The target was a bacterial DUF4398 domain-containing protein: MDRLVALAVVAVSLGACGGMSREAARREVQQLTVLYQENRPKFVVQKQEMIQAKSCERATALRAAADELVKEAAMSPSKDDTLTLVQMELNQAAKECRAK

The starting antibody Fv, with heavy (HC) and light (LC) chains each numbered sequentially, was: VH: QVQLQQSGPELEKPGASVKISCKASGYTFTGYLTNWVKQSHGKSLEWIGLIYARYGHISYNQKFRGKATLTVDKSSSTAYMDLLSLTSEDSAVYFCARGKVRPNNFDYWGSGTPVTVSS VL: DIELTQSPAIMSASPGEKVTMTCSASSSVSDIHWYQQKSGTSPKRWIYDTSKLASGVPGRFSGSGSGNSYSLTISSVEAEDDATYYCQQDWNGESTFGSGTKVEIK

Folding the sequences together gives this model.
Amino acid sequence: MDRLVALAVVAVSLGACGGMSREAARREVQQLTVLYQENRPKFVVQKQEMIQAKSCERATALRAAADELVKEAAMSPSKDDTLTLVQMELNQAAKECRAK
Amino acid sequence: QVQLQQSGPELEKPGASVKISCKASGYTFTGYLTNWVKQSHGKSLEWIGLIYARYGHISYNQKFRGKATLTVDKSSSTAYMDLLSLTSEDSAVYFCARGKVRPNNFDYWGSGTPVTVSS
Amino acid sequence: DIELTQSPAIMSASPGEKVTMTCSASSSVSDIHWYQQKSGTSPKRWIYDTSKLASGVPGRFSGSGSGNSYSLTISSVEAEDDATYYCQQDWNGESTFGSGTKVEIK
């Protein structure tokens, strides 16, 4: 019950950028980064579902958030490649979504 | 030590396809990206795309989607690029280049593979 | 998509001159990398992470900049610096090159 209500509340409260706030997009990118490292096949399925559902505003918001997070990480001596790989995947997803 | 050995020059007719190879040696192939770059005579460098052999991730410059196809053979540490439906505009030198996932700057380059598409 | 605009496209310099070329990005990037290419050869990484010299690059070369604006400077050019210099960005999950600055040493 709480999971469905939380998703609905987040979507409504965002309102500004295709229904997803910058802060929500950044949290989702972090969750996707964990998913990529722990279960890459499931990450790929979720990415493809977003493209197929034509959720292009969401894909664009996630791409923008990933770009911000990668830029922030570049300001410290990080060796974690996973966030950059997720950025690359989201960049591809946003382009594939719009190419329709 | 680090080397990227590319296949030799290609001369083709319009409509044909070519497959260019880039054999890596002197480093752990699956630990780096392999990038592909086009350079037409008298023109700047154009990034075509990259492949990360460890996970099979491929990114393309949108301009080259449908023109170029990137693959790898992990067992031979070799990256490949197929160019499809060649036209005279595909005549160029094609380079492979190594980069880290972050930053992806190209510390080692292949010698280039000239492709000429005759009219 | 991030575009990199290099300026000037072509410049001439006499040995001993200081030269500066620029690379402007259409959107802010974290770093710019530079490559030297001599005619008939592969590009070589020259400057990376904006200001770090690649191995074997002479100390007369320097790179600087941030955000949208970056530069490569040669404090006192030599004949061997006759080449084309390309800038590159990689922060947005893609790679983009500038159109190049050709340096001709007279």

All structures here were modelled, and the effects on binding were predicted from those models rather than measured.

The first mutant, LC S30→Q/G93→I, was a poorer predicted binder than the starting design, which was kept. LC S30 had only grazed target K71 and A74, and glutamine found no lasting partner. Isoleucine turned the glycine's faint contact with target Q87, M88 and N91 into real packing, but the LC W91 backbone lost its hydrogen bond to target Q87, and HC S59 left target Q92. The added bulk may have shifted the fit.

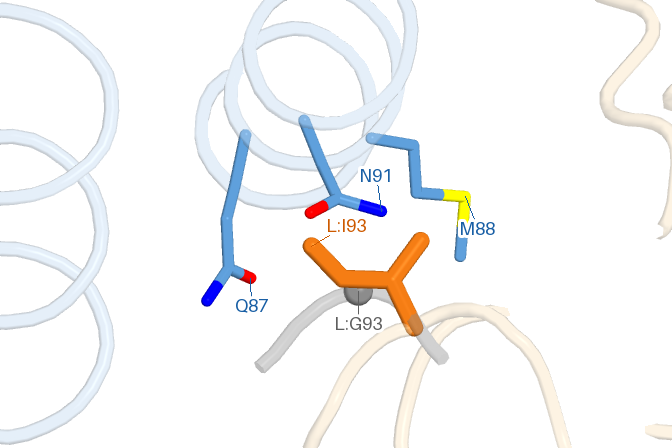
LC G93→I beside target Q87, M88 and N91, with the old residue in gray, the new side chain in orange and target residues in blue. Throughout, dashed lines are the polar contacts of just the one model drawn; a bond that most other predictions lack is treated as absent in the text.

HC Y55→Q/V101→I with LC G93→N was predicted to weaken binding. HC Q55 hydrogen-bonded to target Y36 but gave up the tyrosine's packing against target L85, while HC I101 kept valine's partners. LC N93 hydrogen-bonded to target Q87, but LC W91 lost its hold on target D67 and Q87. The new polar contacts apparently did not repay the losses.

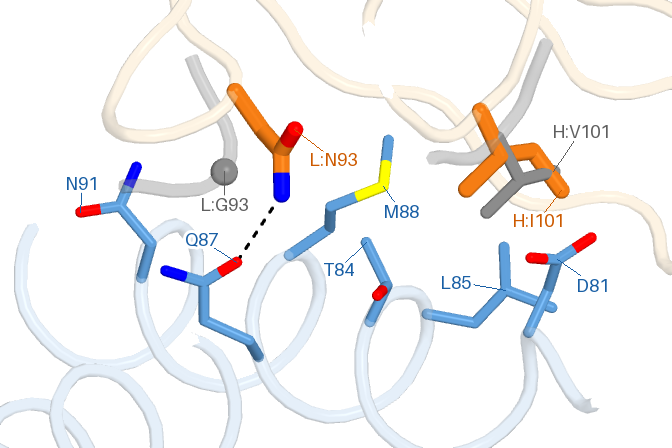
HC V101→I and LC G93→N with target D81, T84, L85, Q87, M88 and N91.

With HC Y52→R/S59→L and LC E94→M, computed binding went down sharply. HC Y52 had rested against target L85, and LC E94 had formed a hydrogen bond with target N91 and a salt bridge with target K95. The mutant could not be placed reliably, so its contacts are unknown. Putting a charge beside a leucine and removing a charge pair are both plausible costs.

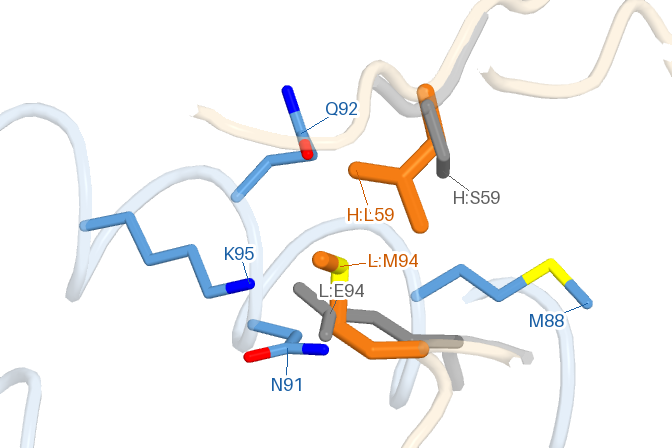
HC S59→L and LC E94→M, overlaid on the earlier design's pose, with target M88, N91, Q92 and K95.

HC Y52→H with LC N92→Y ranked better and became the best design so far. The asparagine had offered just a backbone hydrogen bond to target N91. Tyrosine lay against target R63, D67, Q87 and N91 and hydrogen-bonded to that aspartate, as suits a broad ring with a polar tip. HC H52 kept the contact with target L85, and the HC I58 backbone gained a hydrogen bond to target Q92. The contacts point to the new tyrosine, though neither mutation was tested alone.

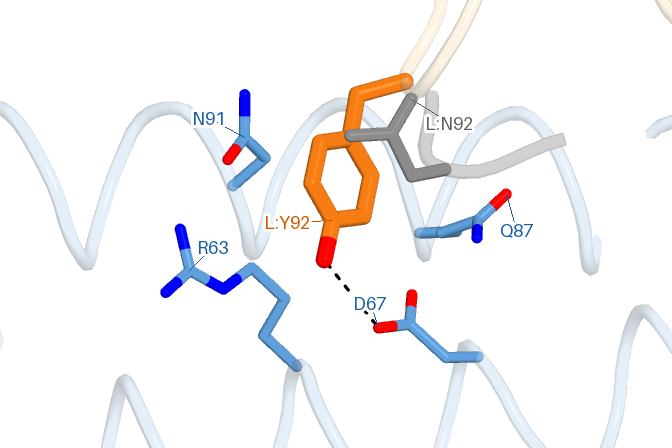
LC N92→Y among target R63, D67, Q87 and N91.

On that new background, HC G56→S with LC Y92→W/G93→D was predicted to be very harmful. Tryptophan still met target D67 and Q87, but lost the hydrogen bond and the packing with target R63 and N91. LC D93 reached target M88 and N91, possibly at the price of partly burying a charge. HC S56 made no stable contact, and replacing either glycine may have strained its loop.

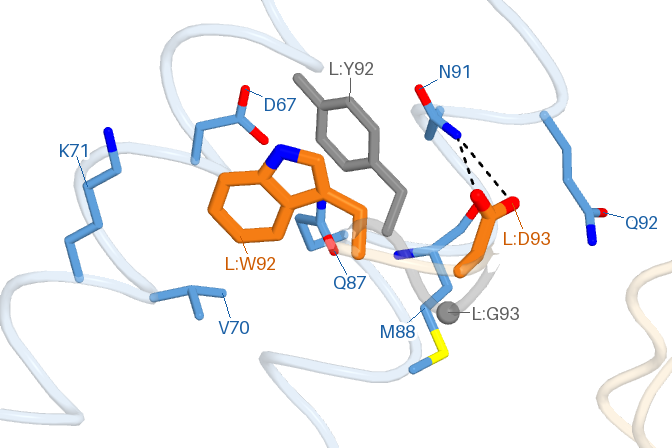
LC Y92→W/G93→D with nearby target residues, including D67, Q87, M88 and N91.

HC I58→L with LC Y92→F ranked worse. HC L58 preserved the hydrogen bond to target Q92, which came from the backbone. Phenylalanine, lacking tyrosine's hydroxyl, lost the hydrogen bond to target D67 and packed against that residue alone, although its backbone bonded to target N91. The smaller footprint may have contributed to the drop.

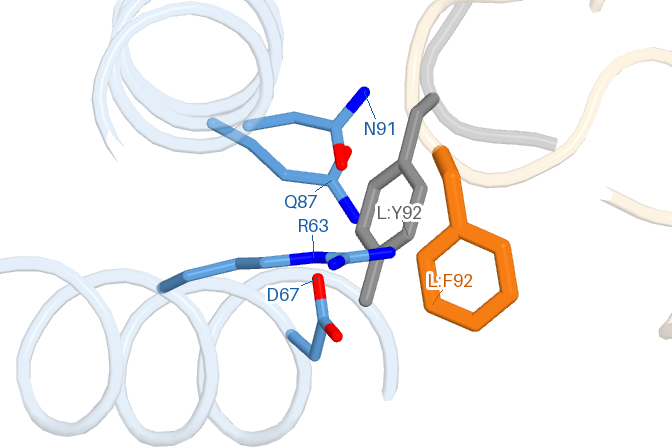
LC Y92→F beside target R63, D67, Q87 and N91.

Pairing HC Y55→S with the same LC Y92→F left computed binding about level, and the mutant was not adopted. Phenylalanine again packed only against target D67. Serine gave up target T82 and L85, but added a hydrogen bond to target Y36 and kept the backbone bond to target R40. Either the serine offset a loss, or the LC Y92 hydroxyl mattered less than the previous mutant suggested.

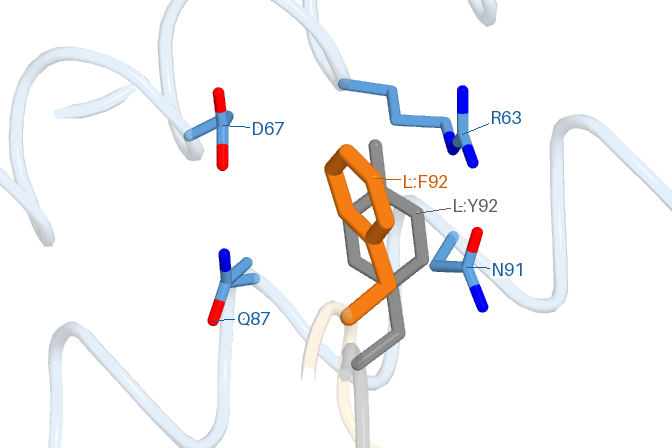
LC Y92→F in this pairing, with target R63, D67, Q87 and N91.

HC R102→Q with LC E94→V gave a poorer predicted binder. Glutamine traded arginine's packing against target V70 for a hydrogen bond to target T84. Valine only brushed target N91 and K95, where glutamate had made a hydrogen bond and a salt bridge. Leaving that lysine without its acidic partner was a likely cost.

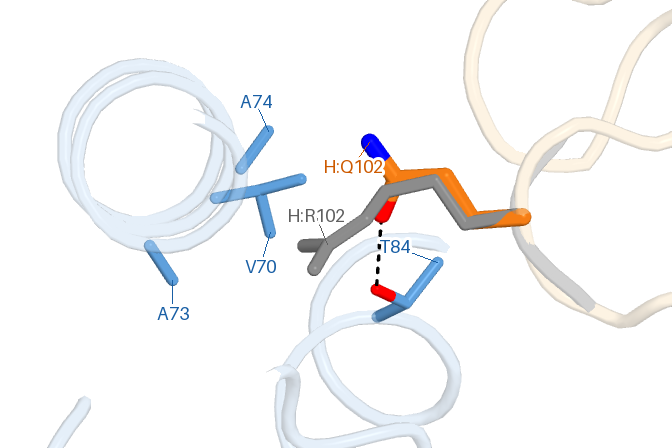
HC R102→Q near target V70, A73, A74 and T84.

HC G31→S/H57→F was predicted to strengthen binding, and both mutations were carried forward. Phenylalanine lost histidine's hydrogen bond to target E89, but kept the packing with target L85, M88 and E89 and extended it to target Q92. A nonpolar ring plausibly suited the leucine, the methionine and the carbon stems of their polar neighbours. HC S31 made only glancing contact with target D81, though its contribution was not isolated.

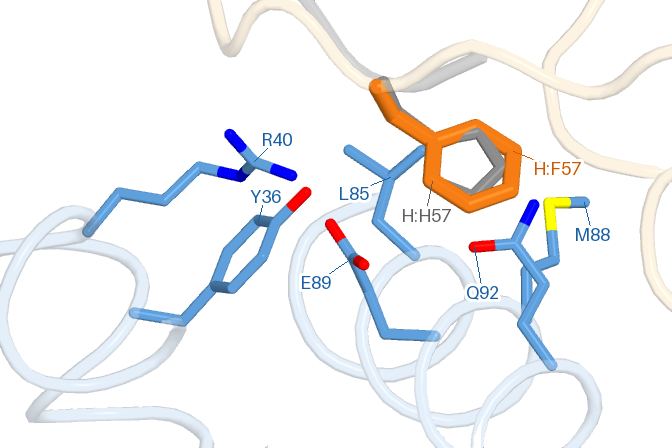
HC H57→F with target Y36, R40, L85, M88, E89 and Q92.

HC Y55→M/F57→Y was predicted to be harmless but no improvement, so the best design so far stood. Methionine reproduced the packing with target Y36 and L85 and the backbone bond to target R40, suggesting that HC position 55 did not need a ring. HC Y57 kept phenylalanine's partners and added a hydrogen bond to target Q92, with no net gain for the pair.

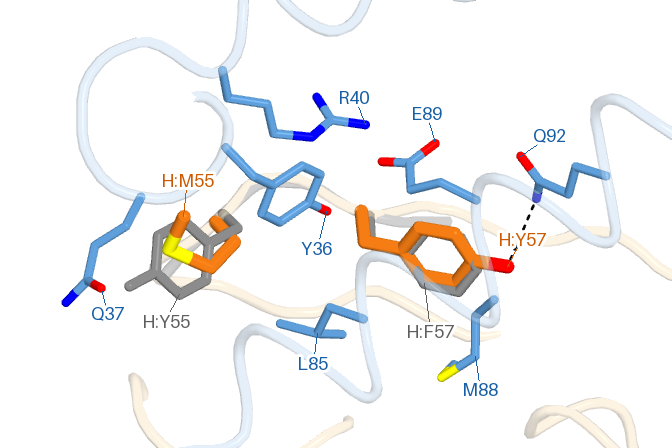
HC Y55→M/F57→Y with target residues including Y36, R40, L85, M88 and Q92.

Computed binding went down with HC F57→V/S59→F/R102→K. Valine left the patch of target L85, M88, E89 and Q92 and touched target R40 instead. HC F59 covered much of the vacated surface, but the HC I58 backbone bond to target Q92 disappeared. HC K102 kept arginine's contacts. Supplying the ring from another position seemed a poor substitute, even with a salt bridge gained between HC R65 and target E96.

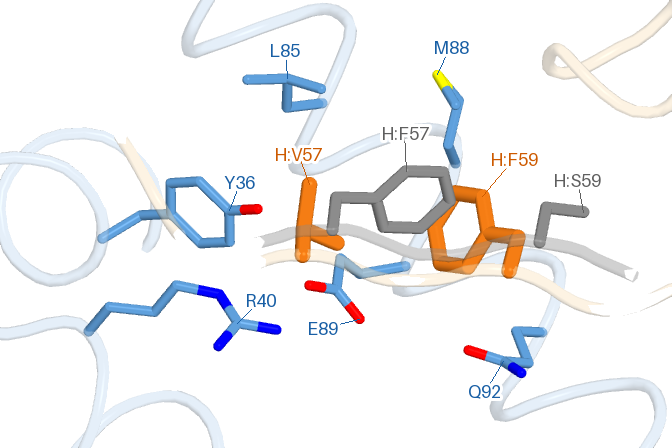
HC F57→V/S59→F with target Y36, R40, L85, M88, E89 and Q92.

HC N105→T with LC D90→S/S95→T was predicted to be helpful, making this the best design so far. None of these positions touched the target consistently before or after, and the only contact change was that HC F57 lost target L85. The contacts do not explain the gain, although an effect on loop shape or charge is possible.

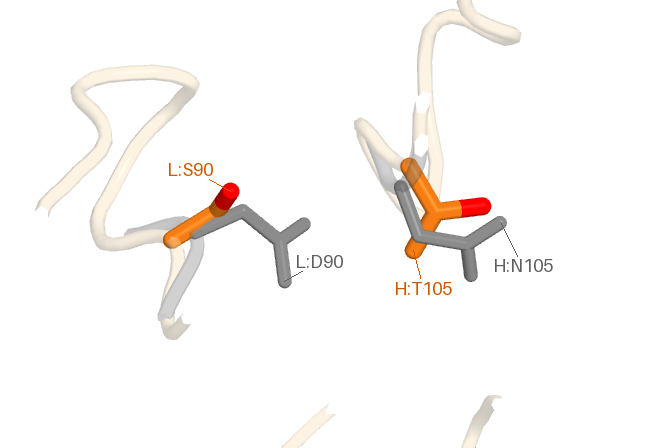
HC N105→T and LC D90→S, with no target residue close enough to show.

HC P103→S with LC D31→S/T95→S ranked about the same and was set aside. Old and new residues alike lacked stable contact with the target. Since this mutant restored LC S95 without an evident penalty, the threonine there may not have been essential to the preceding gain.

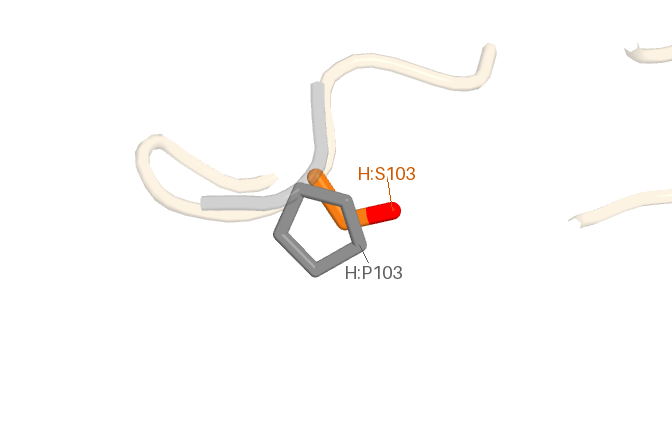
HC P103→S, with no target residue near enough to draw.

HC V101→Y with LC Y92→F was predicted to be harmful. Valine had fitted against target D81, T84 and L85, whereas the larger tyrosine lost the leucine. LC F92 kept all of its predecessor's packing this time but lacked the hydrogen bond to target D67. Either loss could have mattered, and a hydrogen bond gained between LC E94 and target N91 did not make up the difference.

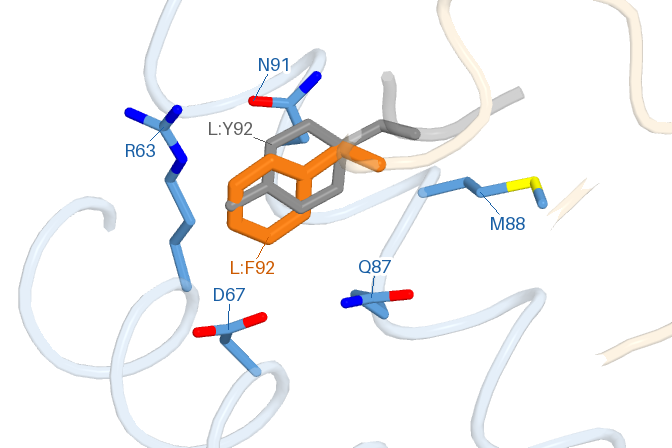
LC Y92→F with target R63, D67, Q87, M88 and N91.

HC Y55→V/G56→S/F57→L ranked worse. HC V55 still packed against target Y36 and L85, but lost target Q37 and the backbone bond to target R40. HC S56 found no regular partner, and HC L57 fell short of target Q92. HC R54 picked up a backbone bond to target R40, which also brought their positive charges close. Reduced coverage and repulsion may both have counted.

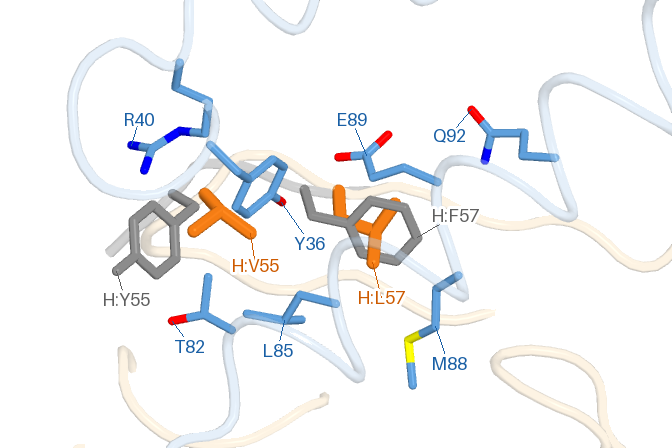
HC Y55→V/F57→L with target residues including Y36, R40, L85, M88, E89 and Q92.

The best design overall combined HC G31→S/Y52→H/H57→F/N105→T with LC D90→S/N92→Y/S95→T. It was a far better predicted binder than the start, with a confidently modelled interface.

Its sequence was: VH: QVQLQQSGPELEKPGASVKISCKASGYTFTSYLTNWVKQSHGKSLEWIGLIHARYGFISYNQKFRGKATLTVDKSSSTAYMDLLSLTSEDSAVYFCARGKVRPNTFDYWGSGTPVTVSS VL: DIELTQSPAIMSASPGEKVTMTCSASSSVSDIHWYQQKSGTSPKRWIYDTSKLASGVPGRFSGSGSGNSYSLTISSVEAEDDATYYCQQSWYGETTFGSGTKVEIK

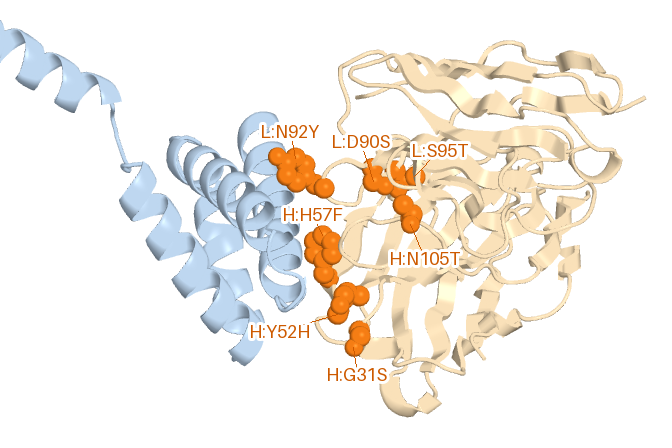
The whole final complex, with the target in pale blue, the binder in pale orange and side chains that differ from the start as orange spheres.

Against this helical surface, the predictions favored aromatic rings at two sites. One was tyrosine at LC 92, spanning target R63, D67, Q87 and N91 and hydrogen-bonding to the aspartate. Phenylalanine there held level in only one combination. The other was phenylalanine or tyrosine at HC 57, over target M88, E89 and Q92.

Around those rings, the favored design kept a compact valine at HC 101 against target D81, T84 and L85, histidine at HC 52 on target L85, a long arginine at HC 102 on target V70, and an acidic LC E94 opposite target K95. Backbone hydrogen bonds ran from HC 55 to target R40 and from HC 58 to target Q92. Tyrosine at HC 55 also packed against target Y36, though serine and methionine were tolerated in the combinations tried. Changes away from the interface could improve predicted binding too.

The predictions argued against smaller aliphatic residues at HC 57, arginine at HC 52, tryptophan at LC 92, enlarging HC V101, removing the charge at LC 94, and replacing the glycines at HC 56 and LC 93. Every mutant carried several mutations, so these preferences are inferences from combinations.